# Tuning an antibody Fv against a Micromonosporaceae DNA-binding protein

The target was a DNA-binding protein from Micromonosporaceae.

Target sequence: MAAKVIRLMGAHEIRIRLGGVSRQRAYQITSRADFPKEVADLAQGKVWLTEDVEAWMKAHRRDEAEDGV

Starting Fv: VH: EVQLVQSGAEVKKPGESLKISCKGSGYRFTKSDVGWVRQMPGKGLEWMGIIEPKNSKTRYSPSFQGQVTISADKSITTAYLQWSSLKASDTAMYYCARLRKTPFKTSLHWGQGTLVTVSS VL: DIVMTQTPLSSPVTLGQPASISCRSSQSVVDEKGVTELYWLQQRPGQPPRLLIYEVSFRASGVPDRFSGSGAGTDFTLKISRVEAEDVGVYYCMQAGKHPFTFGGGTKVEIK

Predicted structure:
Amino acid sequence: MAAKVIRLMGAHEIRIRLGGVSRQRAYQITSRADFPKEVADLAQGKVWLTEDVEAWMKAHRRDEAEDGV
Amino acid sequence: EVQLVQSGAEVKKPGESLKISCKGSGYRFTKSDVGWVRQMPGKGLEWMGIIEPKNSKTRYSPSFQGQVTISADKSITTAYLQWSSLKASDTAMYYCARLRKTPFKTSLHWGQGTLVTVSS
Amino acid sequence: DIVMTQTPLSSPVTLGQPASISCRSSQSVVDEKGVTELYWLQQRPGQPPRLLIYEVSFRASGVPDRFSGSGAGTDFTLKISRVEAEDVGVYYCMQAGKHPFTFGGGTKVEIK
């Protein structure tokens, strides 16, 4: 069977994806009850599926865009 | 640009009714909540209540429950605060405030205020 | 209702010097999404309030970086690193974590 490529994001990738936000802000965002559940919690930090984060971003980017632009 | 424009100052007598307005522009009205805040002369801010224009759900602070009515008309992007029978103690500045919480920021925009004076 | 207690009531400050305002909530201001909904507002004389800080520590758009917020649990602080003449006014903490939303009593900042 062909190998499945699983795309993952850690804290660094999420900070970049959120627009270069501080570690504190990324921590608060990823700690929200409506943020996707992590798939792993490593010694290096939590890990999420990229597709889950992107879906969450799409839903909330639309909300942001409606706010005057 | 987000703007909240409130109706003009009012001079009333005790027992009269009053409905003041807050017209929002520059944002999607149903994607934000509208709150009302009282500021009595020389005093601090008091939260009166909030409406979700999407579904007309309202929540009042206990001291204002049953004393005022908060409403909205989505078709003209306007929120209202109204009294059926004003008291002299209702003399104050009244602000509307647009609240939108997103994961990325909170927006809290304020109207210019409506001065309501109630005296005999 | 969550009681928000601010200190001091008045803060006379020399131009260019720091100011620090404390706010304590009677209970948690964390909402159903796990967000600490603690805000700081500025009301200049004769003007409506203006949002300075949301979620404890994040500056609203257009707010100078001399304003900073911090806090944990139920204790929160607003600091102005170098007070300018335009900073004169009344500052309020506000919680929007639990209904009904509530304000602190306000702190008047003035130049001495």

All structures and outcomes here were predicted, and none was measured.

## Design 1: L:F58Q

Put simply, L:F58Q was predicted to make the antibody stick more tightly. (H: and L: mark its heavy and light chains, target residues have no prefix, and each chain is numbered sequentially.) In CDR-L2, L:Phe58 had rested against Gln24, Arg25 and Gln28, whereas glutamine kept only Arg25. L:Ser57 lost its hydrogen bond to Gln24, and L:Val35 settled against Arg32. A flexible amide may have suited this polar helix better than a ring. This design became the reference, the base for further mutations.

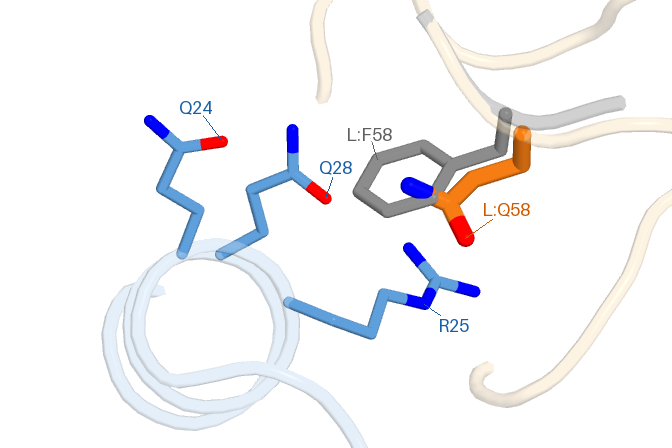
L:F58Q beside Gln24, Arg25 and Gln28, with the old side chain gray, the new one orange and target residues blue. Each close-up shows one of several predicted models, with close polar atoms joined by dashes; a bond that most other predictions lack is treated as absent in the text.

## Design 2: H:P103G

Of the reference and the H:P103G variant, the better predicted binder was the reference, by far. In CDR-H3, H:Pro103 had nestled against Arg32, Trp56 and His60; the variant could not be placed reliably on the target. Glycine probably cost the loop both nonpolar surface and stiffness.

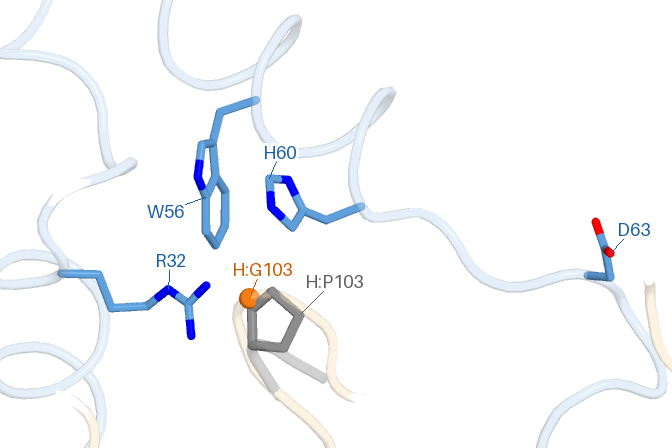
H:P103G with Arg32, Trp56, His60 and Asp63.

## Design 3: H:V34I/L:K33D

With H:V34I/L:K33D, predicted binding weakened sharply, and no dependable complex emerged. H:Val34 in CDR-H1 had made no consistent target contact, while L:Lys33 in CDR-L1 had shared a backbone hydrogen bond with Ala33. The new aspartate might have repelled nearby Asp34, but the mutations' effects could not be separated.

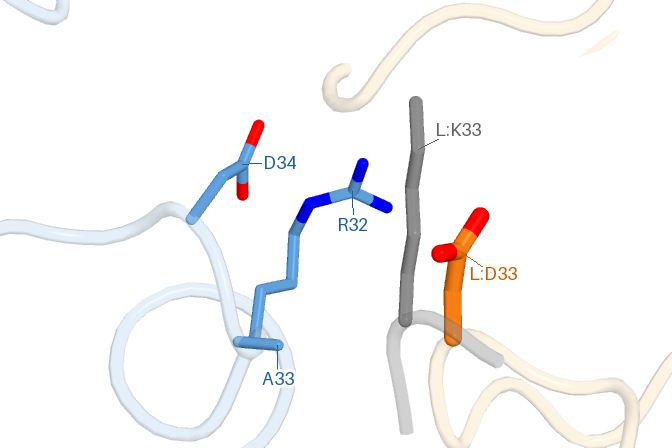
L:K33D with Arg32, Ala33 and Asp34.

## Design 4: H:R100E/H:P103Y

H:R100E/H:P103Y was predicted to make the antibody stick far less tightly, and left its placement uncertain. In CDR-H3, glutamate put a negative charge where H:Arg100 had formed a salt bridge with Asp67. Tyrosine may also have been too large for proline's niche by Arg32 and Trp56. Either could explain the loss.

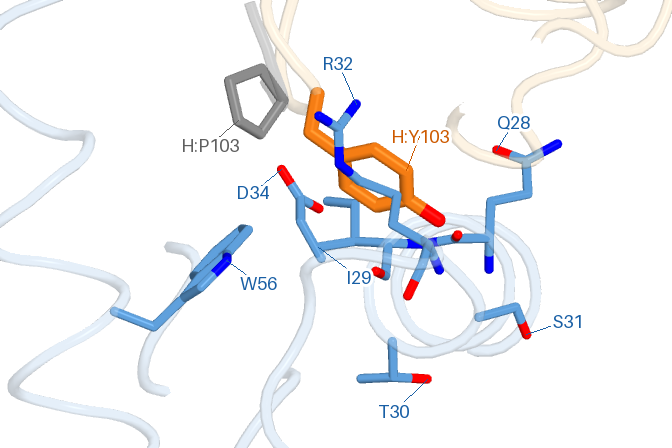
H:P103Y laid onto the reference pose, near target residues including Ile29, Arg32 and Trp56.

## Design 5: H:P103N/L:Y54D

Between the reference and H:P103N/L:Y54D, the prediction strongly favored the reference, giving the variant no trustworthy pose. Polar asparagine was plausibly a poor substitute for proline against Trp56 and His60. The framework residue L:Tyr54 had only grazed Arg25, though its replacement could also have contributed.

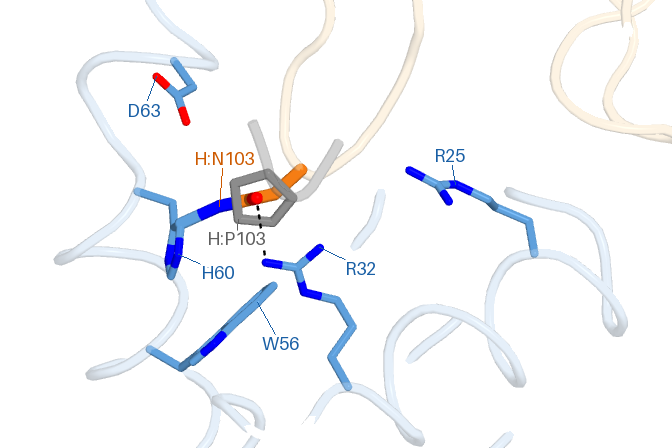
H:P103N with Arg25, Arg32, Trp56, His60 and Asp63.

## Design 6: L:K33L

With L:K33L, predicted binding held steady, so the reference stayed. Leucine removed a positive charge near Arg32, kept the backbone bond to Ala33 and leaned on Asp34, while H:Arg100 gained contact with Asp63. These apparently helpful changes brought no clear benefit.

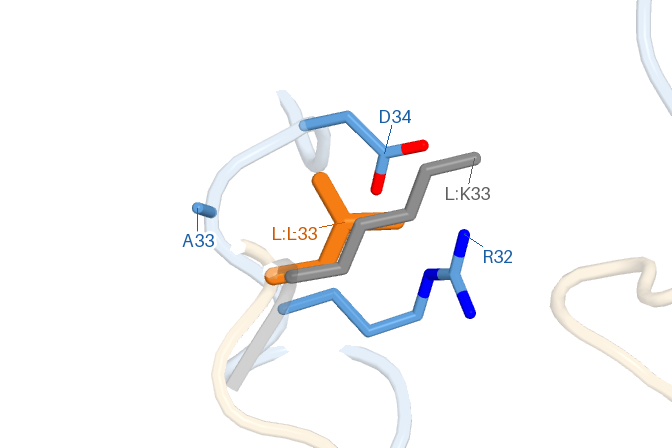
L:K33L with Arg32, Ala33 and Asp34.

## Design 7: H:S107R/L:S57Q

H:S107R/L:S57Q tightened the predicted grip on the target and became the reference. Both serines had made only glancing contact. In CDR-H3, H:Arg107 now formed salt bridges with Glu64 and Asp67; in CDR-L2, L:Gln57 touched Gln24 and hydrogen-bonded to Gln28. Backbone hydrogen bonds also appeared from H:Pro103 to Arg25 and from L:Glu55 to Gln28. Longer reach probably helped, though neither mutation could be credited alone.

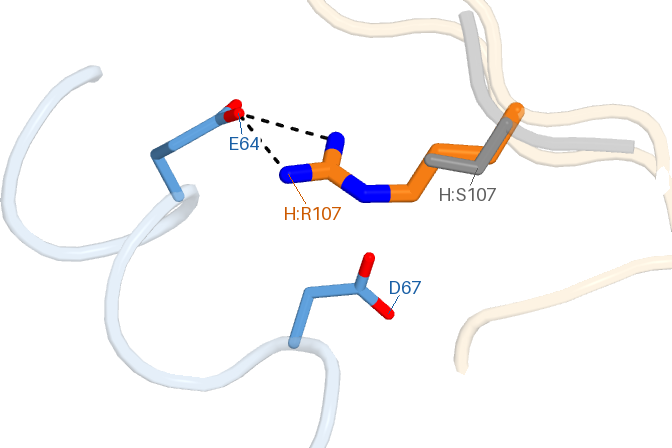
H:S107R with Glu64 and Asp67.

## Design 8: L:V35T

Of the reference and L:V35T, the reference was the better predicted binder. In CDR-L1, L:Val35 had lain against Arg32, and the similarly sized threonine made a hydrogen bond to it instead. That bond may not have repaid the cost of pulling a hydroxyl away from water.

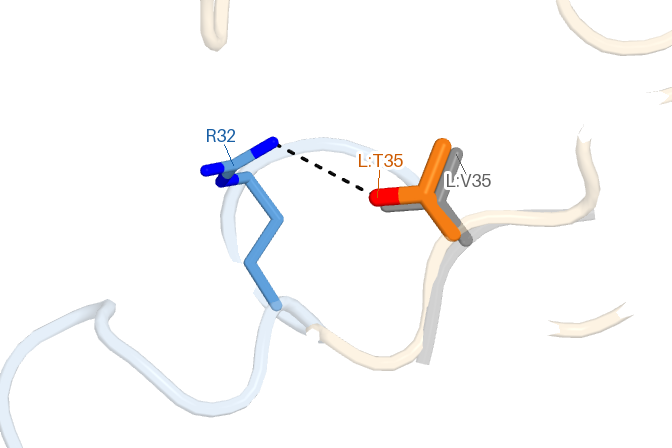
L:V35T beside Arg32.

## Design 9: L:Q57L

With L:Q57L, predicted binding improved, and the mutation was carried forward. Leucine gave up glutamine's contact with Gln24 and hydrogen bond to Gln28, settling against Gln28 instead. Even polar residues offer carbon surface, and covering it was apparently worth more here than the bond.

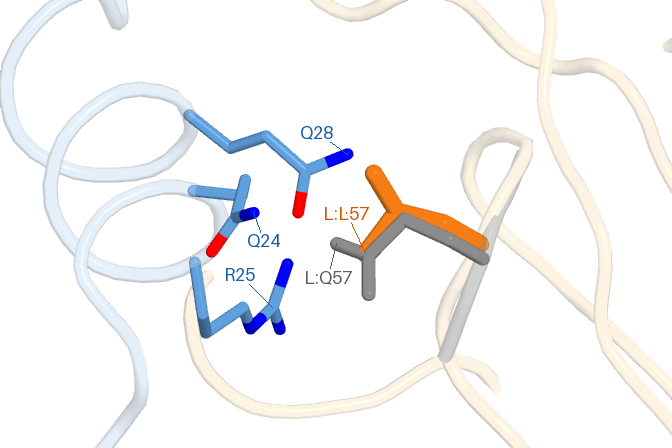
L:Q57L with Gln24, Arg25 and Gln28.

## Design 10: L:K33L

On the updated reference, L:K33L was predicted to leave the antibody sticking much as before, and was not kept. Leucine again added contact with Asp34 and retained the bond to Ala33, which ran between backbones and needed no lysine.

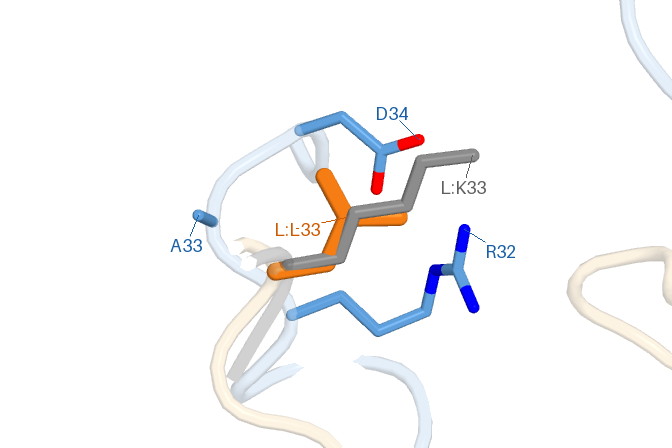
L:K33L beside Arg32, Ala33 and Asp34.

## Design 11: H:P103G

Between the current reference and H:P103G, the reference was by far the stronger predicted binder. Glycine merely brushed Arg32, Trp56 and His60, and the backbone bond to Arg25 vanished. Neighboring H:Phe104 also lost contact with Leu18, suggesting that proline had helped position the next residue too.

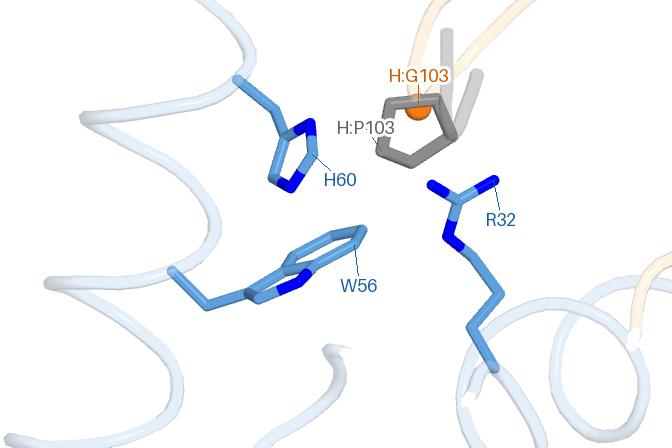
H:P103G with Arg32, Trp56 and His60.

## Design 12: L:Q58Y

With L:Q58Y, predicted binding fell steeply. Tyrosine kept the Arg25 contact and added packing and a hydrogen bond with Gln28, but L:Glu55 and L:Leu57 both lost their hold on that residue. The ring seemingly gained contacts at its neighbors' expense, consistent with glutamine's earlier advantage over phenylalanine.

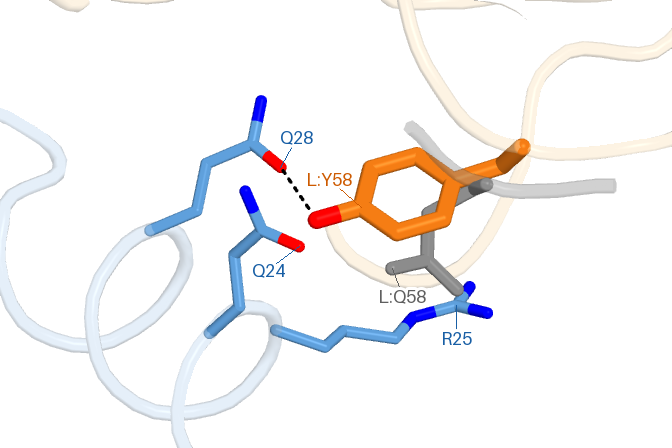
L:Q58Y with Gln24, Arg25 and Gln28.

## Design 13: H:F104Y

Put simply, H:F104Y was predicted to make the antibody stick less tightly. In CDR-H3, H:Phe104 had sat among Leu18, Trp56, Met57, His60, Arg61 and Glu64. Tyrosine lost Met57 and Arg61, and a new salt bridge from H:Arg100 to Glu66 did not compensate. The hydroxyl probably fitted this partly hydrophobic pocket poorly.

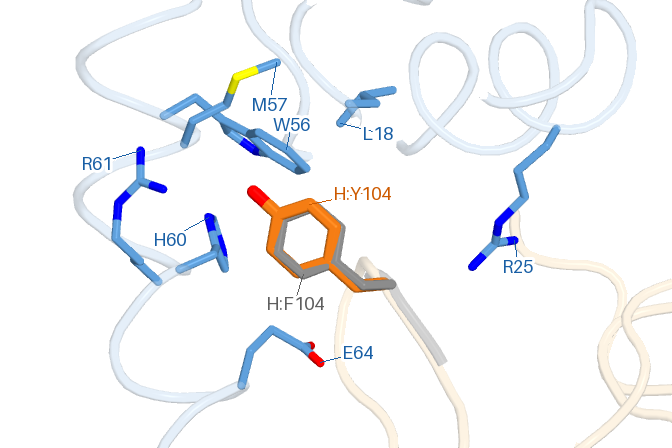
H:F104Y among target residues including Leu18, Trp56, Met57 and Arg61.

## Design 14: L:G34N

Of the reference and L:G34N, the better predicted binder was the variant, which took over as reference. In CDR-L1, L:Gly34 had lacked any lasting target contact. Asparagine reached the backbone of Ser31 with a hydrogen bond, the likely source of the gain.

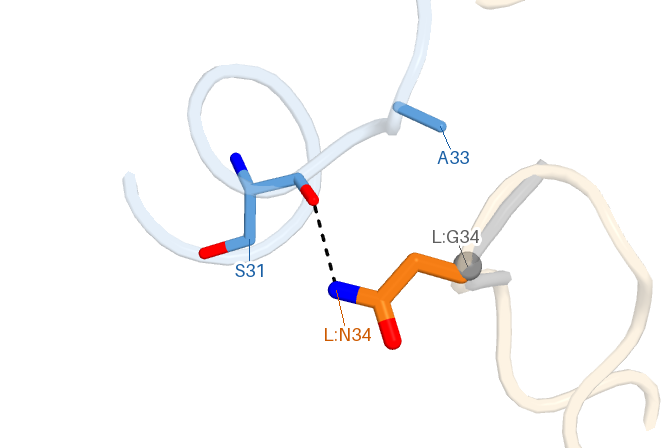
L:G34N with Ser31 and Ala33.

## Design 15: L:K33L

With L:K33L, now next to L:Asn34, predicted binding again held steady and the reference was unchanged. Leucine preserved the Ala33 bond and traded the positive charge near Arg32 for contact with Asp34. Elsewhere, H:Phe104 lost touch with Glu64.

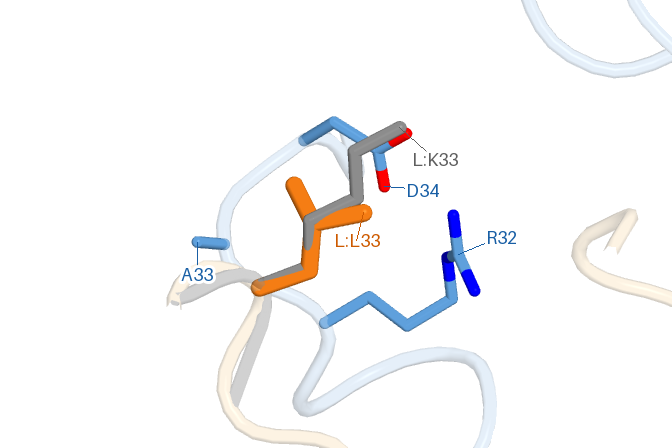
L:K33L near Arg32, Ala33 and Asp34.

## Design 16: H:R107L/L:K33N

H:R107L/L:K33N loosened the predicted grip. H:Leu107 only skimmed Asp67, forfeiting arginine's salt bridges to it and Glu64, and H:Arg100 lost its bridge to Asp63. L:Asn33 kept the backbone bond to Ala33. The lost charge pairs were the likelier cause, although neither mutation was tested alone.

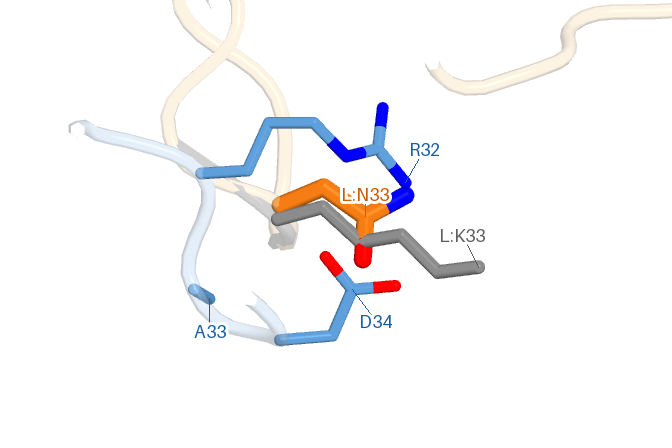
L:K33N with Arg32, Ala33 and Asp34.

## Design 17: H:R28F

Of the reference and H:R28F, neither was clearly the better predicted binder, so arginine stayed. In CDR-H1, H:Arg28 had hovered at the edge of Glu66, Asp67 and Val69. Phenylalanine rested on Glu66 while H:Arg100 stopped packing against Asp67, perhaps an even trade.

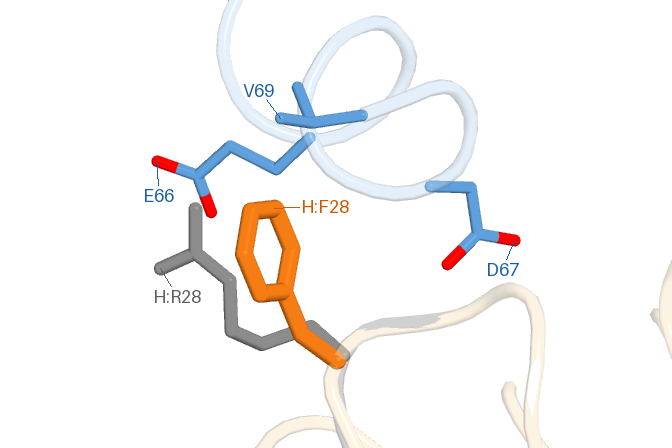
H:R28F with Glu66, Asp67 and Val69.

## What this target wants from a binder

Design 14 was the best overall, with far better predicted binding than the start. It carried H:S107R/L:G34N/L:S57L/L:F58Q.

Final Fv: VH: EVQLVQSGAEVKKPGESLKISCKGSGYRFTKSDVGWVRQMPGKGLEWMGIIEPKNSKTRYSPSFQGQVTISADKSITTAYLQWSSLKASDTAMYYCARLRKTPFKTRLHWGQGTLVTVSS VL: DIVMTQTPLSSPVTLGQPASISCRSSQSVVDEKNVTELYWLQQRPGQPPRLLIYEVLQRASGVPDRFSGSGAGTDFTLKISRVEAEDVGVYYCMQAGKHPFTFGGGTKVEIK

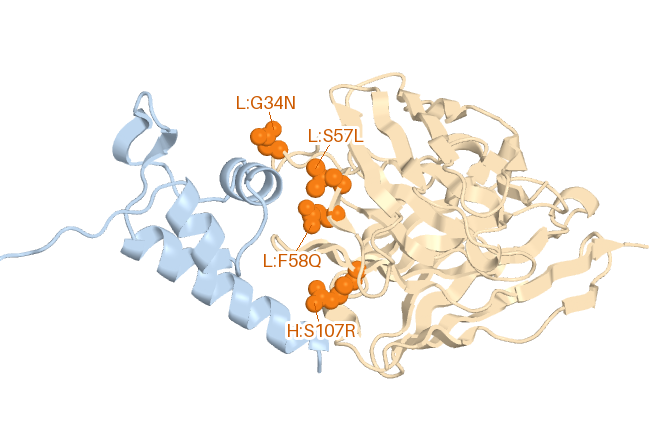
The final complex, with the target pale blue, the binder pale orange and side chains that differ from the start as orange spheres.

The predictions favored a CDR-H3 with a nonpolar tip and positive flanks. H:Pro103 lay against Arg32, Trp56 and His60, and H:Phe104 reached Leu18, Trp56 and Met57. H:Arg98, H:Arg100 and H:Arg107, joined by H:Lys31 of CDR-H1, paired with the acidic stretch of Asp63, Glu64, Glu66 and Asp67.

On the light chain, they favored nonpolar L:Val35 and L:Leu57 against Arg32 and Gln28 respectively, a hydrogen-bonding L:Asn34 beside Ser31, and a flexible L:Gln58 along Arg25. There was room for leucine at L:33 and phenylalanine at H:28.

They argued against replacing H:Pro103, adding a hydroxyl at H:104 or L:35, or putting an aromatic ring at L:58. Designs that removed CDR-H3 arginines or introduced acidic residues also had weaker predicted binding, though that evidence came only from paired mutations.